# Fitting a minibinder to a RidA family protein

The target is a RidA family protein from Baekduia soli. Its binding site combines a face of beta strands with a long loop rich in proline and arginine near the N-terminus.

The target's sequence: MPASSSRPRARPPRPATRRSGSCRRSDPMTIQQHPAGESTTATPVAQGAYWRVGGFVFTNTHHGTGPDGALVAPDDCERQLEQALANLGRTLRAAGSAPERVVKIVYYVRDAAELPDHARLAWFVDCWPESSVVELRTLAPGVRVEIEAVATLEAA

The starting minibinder, 65 residues long: SRLEVFSDELEISSEELIERFKKFADEVLFEIEFNGVTVLDVRKGDDVYYVVIDGNEAVIIVRVF

Folding the sequences together gives this model.
């Protein structure tokens, strides 16, 4: 039986309840989408993408691809996470941020028990961002973890 | 995965918007204020929502898997 290609999502709250004919003239918060740079066959394009909103960087999800674009250590969550964090660091620096500016990291996993303790990760030097683990029903074959981050931009 | 982003001017208070998102969500992942900007991060099912509030405007970012 083929699965449904879409399921109705619960409708999220909205800041406005009715359309106004003229009230959208206030200075809006800056929203900038930055696609990943020119990709090679070795680098997933969407992984390096990010958005700048309200003085924050919101990254796309990252997973443990090496320089050749291949997943490192299939089925090894810790090794994949180490590589994903390295990839995330490159995205953050390209966005004008840095690993030490991360305020939130989200781990997407099928099995939270596979995640190593944060204290074992060299990434978290001098700060400990808030973290959350989201268990997903599916990840791509061999992928044990994907991550995304919210970070502050460097001061001018 | 993909992001869906929209923004609008607040017609309810920021506190009420936050409360509505917390009631809508299965889990509150994160809430922070930095330089007058609030970020609320919640999960509903497999979707993750970031609610960014600055002054009288909100931007809602949805990560869809």

Every structure and outcome here comes from computation, with no affinity measured. Substitutions are always in the binder, and each mutant is built on the current lead, the best design so far.

## The helix and the first strand

Does F24W bind more tightly or more loosely than the starting design? More tightly, the prediction says, so it becomes the current lead. The binder's helix residue Phe24 lies along target Ala10 through Pro13. Tryptophan keeps Arg11, Pro12 and Pro13 and adds a hydrogen bond to the Arg11 backbone. Its broad ring plausibly suits the prolines, though the whole pose also shifts.

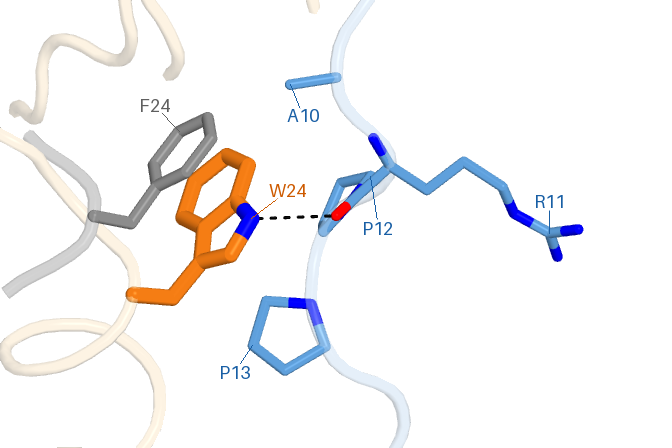
F24W beside target Ala10, Arg11, Pro12 and Pro13, with the old side chain gray, the new one orange and the target's residues blue. Each close-up shows one of several predicted models, with close polar atoms joined by dashes; the text goes by what most predictions agree on, which may be fewer bonds.

Does S1L+L3W+D47S gain or lose affinity? It is predicted to lose a great deal. The binder's first two substituted positions leave target Trp51, with Leu1 moving to Thr61 and Trp3 to Thr59, Asn60 and Glu148. Binder Ser47 gives up salt bridges to target Arg7 and Arg9. Either the added bulk or the missing charge could be responsible.

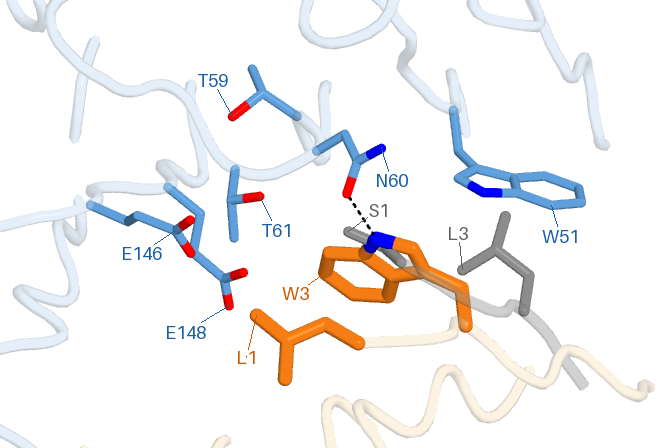
L3W and S1L near target Trp51, Asn60, Thr61 and Glu148, with the old binder laid onto the new pose.

Suppose we swap in R20M: is that an upgrade? In the model it is a wash, and the lead stays. Binder Arg20 only grazes the target's loop, while methionine rests against Pro13 and Pro15. That extra nonpolar contact apparently adds little.

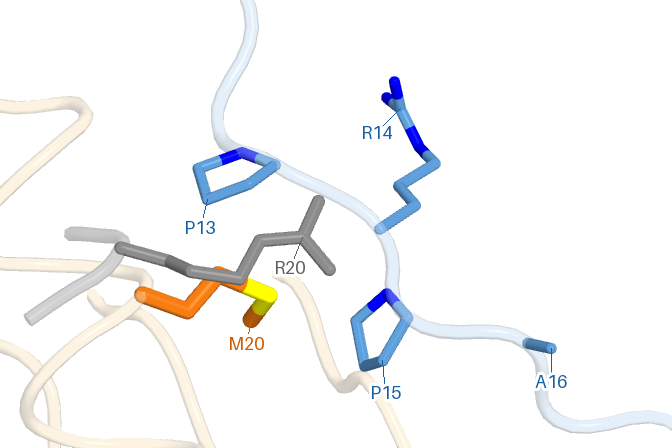
R20M beside target Pro13, Arg14, Pro15 and Ala16.

Is S1G favourable or unfavourable? The prediction is neutral, so it is not kept. Binder Ser1 touches target Trp51, whereas glycine makes a backbone hydrogen bond to Thr61. The serine side chain seems dispensable.

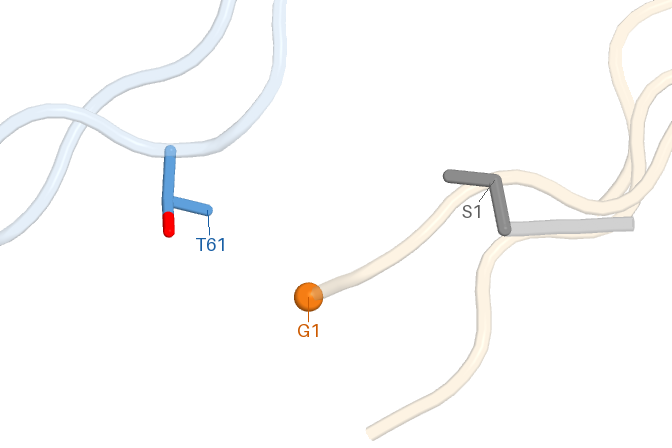
S1G near target Thr61, with the old binder laid onto the new pose.

Does L10Y+E11D+I61L make a better binder? Yes, by prediction, and all three substitutions join the lead. Binder Tyr10 settles against target Pro15 and Ala16, where leucine had no lasting contact, while Asp11 only skims the loop. Binder Leu61 keeps target Phe58 and adds Trp51. Better nonpolar coverage is a reasonable explanation, though no one substitution can claim it. Binder Trp24 loses its hydrogen bond here, so that bond appears optional.

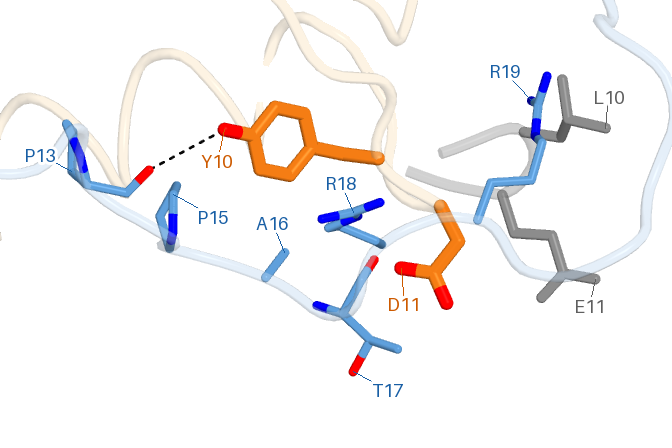
L10Y and E11D near target Pro15, Ala16, Thr17 and Arg19, with the old binder laid onto the new pose.

## The sheet and the neighbouring loop

Does E4Q+D41V+Y50L bring stronger binding than the current lead? No, predicted binding weakens sharply. Binder Glu4 and Asp41 lose their salt bridges to target Arg9 and Lys104. Leucine at position 50 still meets target Phe58, but lacks tyrosine's contact with Val150 and its hydrogen bond to Glu148. Tyrosine seems well suited to this mixed surface, although its share of the loss is not isolated.

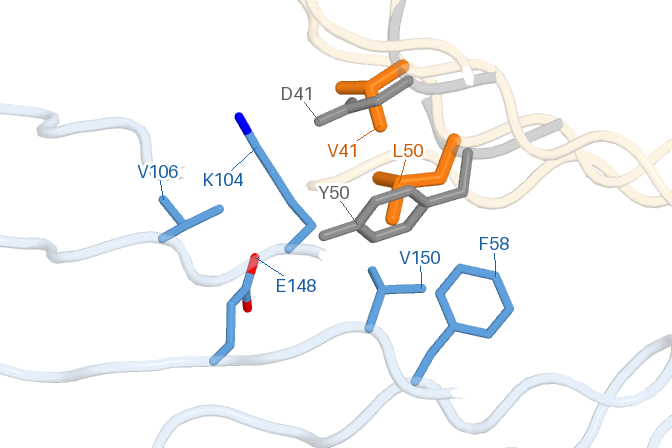
Y50L and D41V with target Phe58, Lys104, Glu148 and Val150.

Is the hold tighter or looser with V39F+E57I+V59M? Looser, in the model. Binder Phe39 adds target Val150 to valine's contacts with Phe56 and Phe58. However, Ile57 gives up glutamate's salt bridge to target Arg24 and its hydrogen bond to the Met29 backbone, touching Arg25 instead. Binder Met59 also lets go of Met29. A weaker grip around that residue may outweigh the new contact.

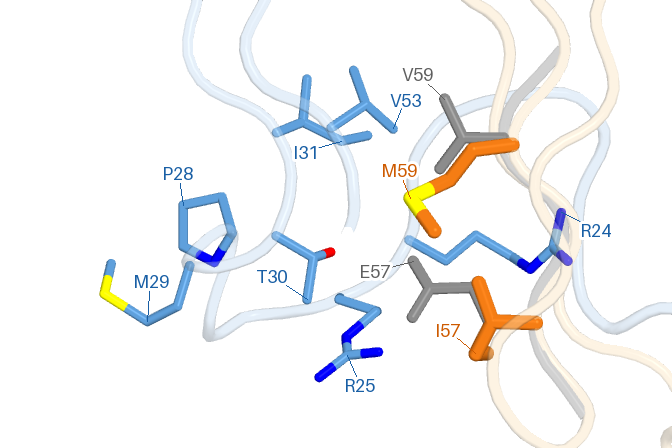
V59M and E57I among target Arg24, Arg25, Pro28, Met29, Ile31 and Val53.

Does affinity rise or fall with F6L+W24Y+V39T? The computed affinity falls steeply. Binder position 6 stays marginal, Tyr24 touches target Pro12 as well as Pro13, and Thr39 retains Phe56 and Phe58. The contacts do not explain the drop. One possibility is that threonine's hydroxyl is uncomfortable against two phenyl rings.

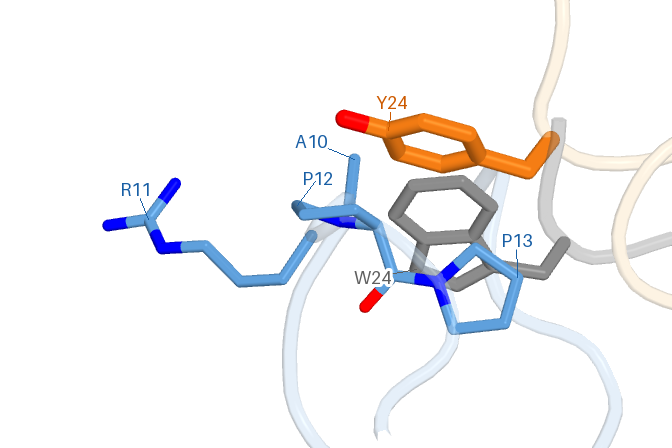
W24Y beside target Ala10, Arg11, Pro12 and Pro13.

Would D8W+Y49I+F65H be an upgrade? It is predicted to be about even, and the lead is unchanged. Binder Trp8 trades salt bridges with target Arg14 and Arg18 for simple contact with Arg14. Binder Ile49 loses an already faint contact, and His65 keeps target Tyr108 but drops Leu136. These outlying interactions look negotiable.

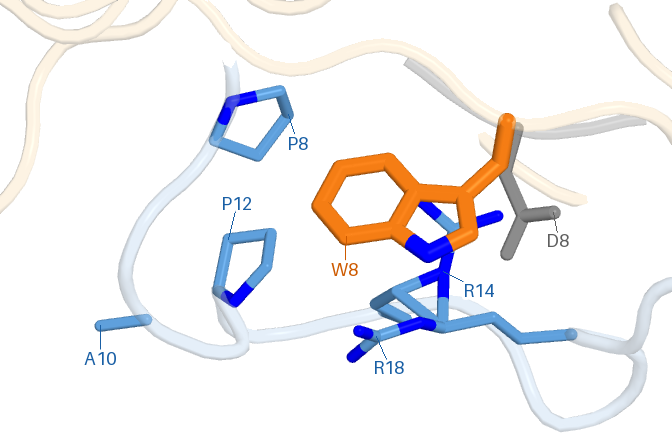
D8W near target Pro12, Arg14 and Arg18.

Is V39P+D54E+L61R favourable for binding? It is computed to be highly unfavourable, and the binder can no longer be placed reliably. In the lead, Val39 and Leu61 cover target Phe56, Phe58 and Trp51, while Asp54 touches Met29. Proline may disrupt the binder's strand, and arginine would push a charge into an aromatic patch.

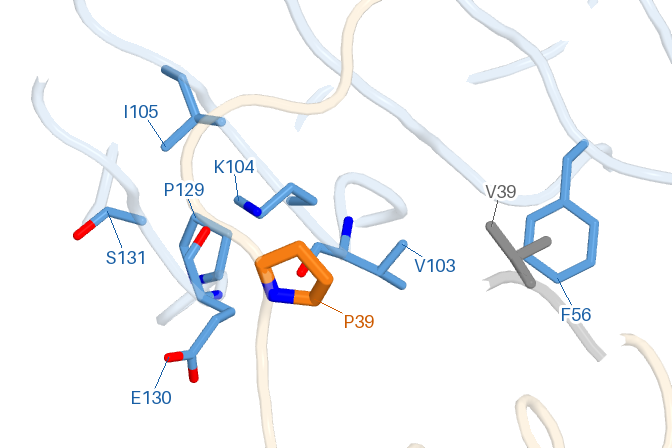
V39P near target Phe56, Val103 and Lys104, with the mutant laid onto the earlier design's pose.

## The arginine-rich loop and the fifth strand

Does F6E+E9K+R20M improve the binder? The model finds no real difference, so it is set aside. Binder Lys9 loses glutamate's salt bridges to target Arg19 and Arg24, and sits near Arg24's like charge. Binder Glu6 remains peripheral, and Met20 again meets target Pro13 and Pro15. Binder Trp24 regains its backbone hydrogen bond, so the loop may compensate by rearranging.

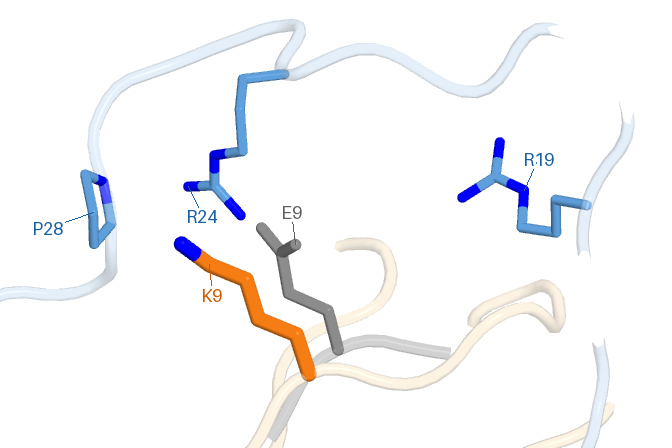
E9K beside target Arg19, Arg24 and Pro28.

Does E57P strengthen binding? No, the prediction is far weaker, with no trustworthy arrangement of the complex. Binder Glu57 pairs with target Arg24, touches Pro28 and Met29, and hydrogen-bonds to the Met29 backbone. Proline removes the carboxylate and the backbone NH, so both lost contacts and a distorted strand could contribute.

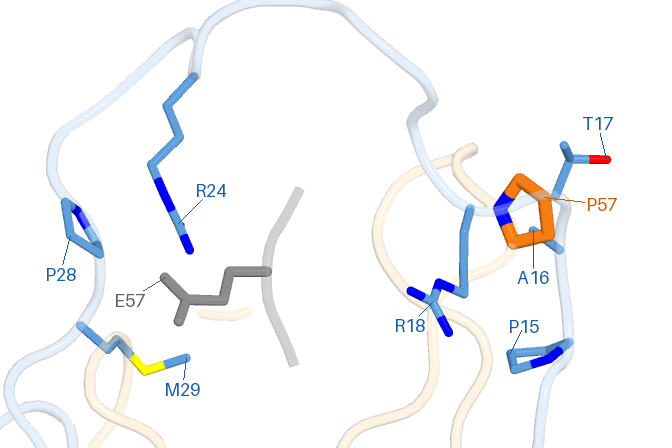
E57P near target Arg24, Pro28 and Met29, with the mutant laid onto the earlier design's pose.

Does R2L+F21W+R63I bind more tightly or more loosely? Much more loosely, by prediction, again without a dependable pose. In the lead, Arg2 hardly reaches the target, Phe21 lies against target Pro13 and Pro15, and Arg63 forms a salt bridge with target Glu148. Isoleucine cannot replace that bridge, and tryptophan may crowd the prolines.

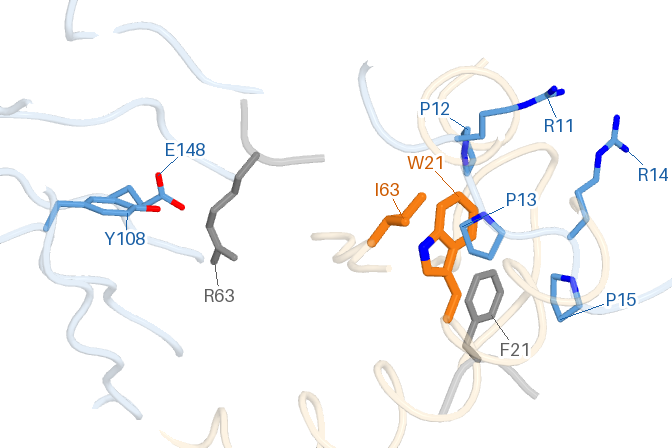
R63I and F21W with target Pro13, Pro15, Tyr108 and Glu148, the mutant laid onto the earlier design's pose.

## The edges of the interface

Does S7A+Y10V+F30Y gain or lose affinity? It is expected to lose affinity. Binder position 7 stays marginal, while Val10 keeps target Pro15 but loses Ala16. Binder Tyr30 preserves phenylalanine's contacts with target Val103, Lys104 and Glu130, and adds a hydrogen bond to the Val103 backbone. Thinner coverage of the loop may cost more than that bond returns.

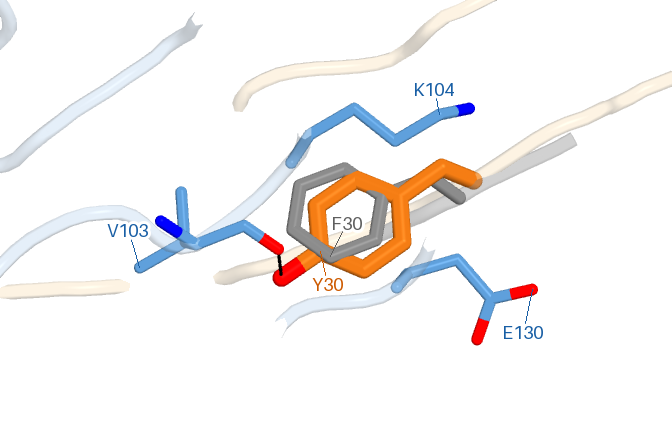
F30Y against target Val103, Lys104 and Glu130.

What if we swap in F34L+D41H+K44R: is that an upgrade? Yes, a predicted upgrade, and it becomes the current lead. Binder Leu34 touches target Phe56 and Thr152 just as phenylalanine does. Binder His41 gives up the salt bridge to target Lys104, and position 44 has no stable contact either way. The contacts leave the gain unexplained, but they suggest that this bridge is expendable.

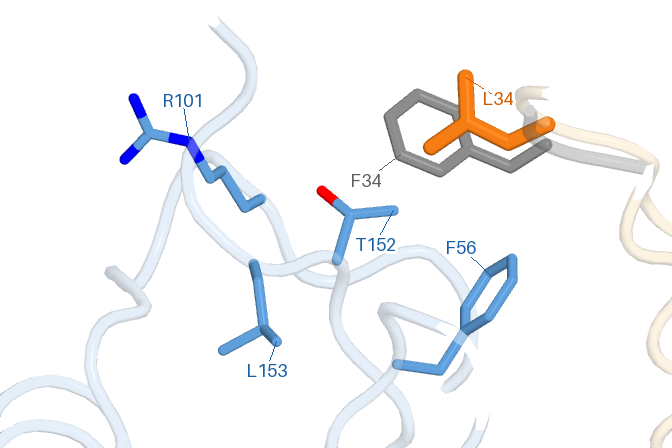
F34L near target Phe56, Arg101, Thr152 and Leu153.

Is W24M+D54G+I60Y favourable or unfavourable? It looks neutral in the model and is not carried forward. Binder Met24 keeps target Pro13 and adds Pro15, Gly54 largely releases Met29, and Tyr60 moves from Pro13 to Pro12. In this company, at least, the prolines seem to accept a flexible nonpolar side chain in place of tryptophan.

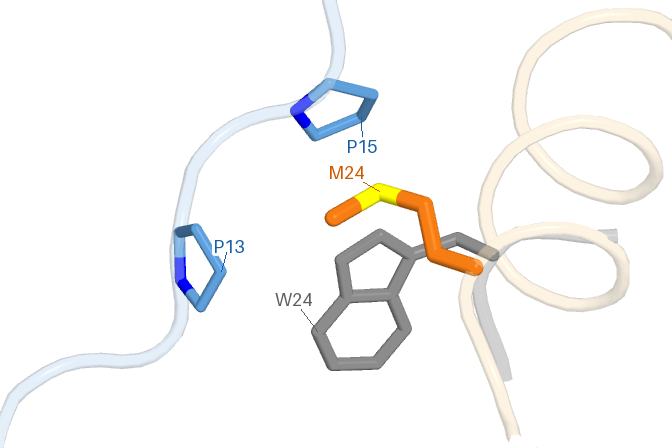
W24M against target Pro13 and Pro15.

## What this target wants

The best design combines F24W, L10Y+E11D+I61L and F34L+D41H+K44R. Its predicted binding is far better than the starting design's, with a confidently modelled interface.

Its sequence: SRLEVFSDEYDISSEELIERFKKWADEVLFEIELNGVTVLHVRRGDDVYYVVIDGNEAVILVRVF

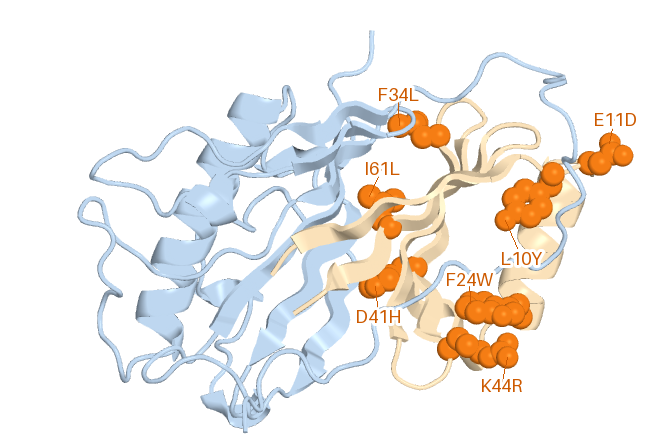
The whole final complex, with the target pale blue, the binder pale orange and the side chains that differ from the start as orange spheres.

The predictions favor a nonpolar binder sheet over the target's strands. Binder Leu3 and Leu61 cover target Trp51 and Phe58, and Ile32, Leu34, Val37 and Val39 surround target Phe56. Binder Val52 and Val59 meet target Met29 and Val53, while Phe30 rests against Val103. Along the target's loop, they favor broad nonpolar surfaces such as binder Tyr10, Phe21 and Trp24 against Pro13 and Pro15, with some latitude at position 24.

They also favor keeping a few polar partners: binder Glu57 at the target's Met29 backbone, and Tyr50 and Arg63 at target Glu148. The evidence for the latter two comes only from combined substitutions. Salt bridges from binder positions 8, 9 and 41 appear less important.

What the predictions discourage is proline in the binder's strands, loss of those polar partners, and polar or charged side chains against the aromatic patch. Every mutant that replaces binder Val39 fares worse, although always alongside other substitutions.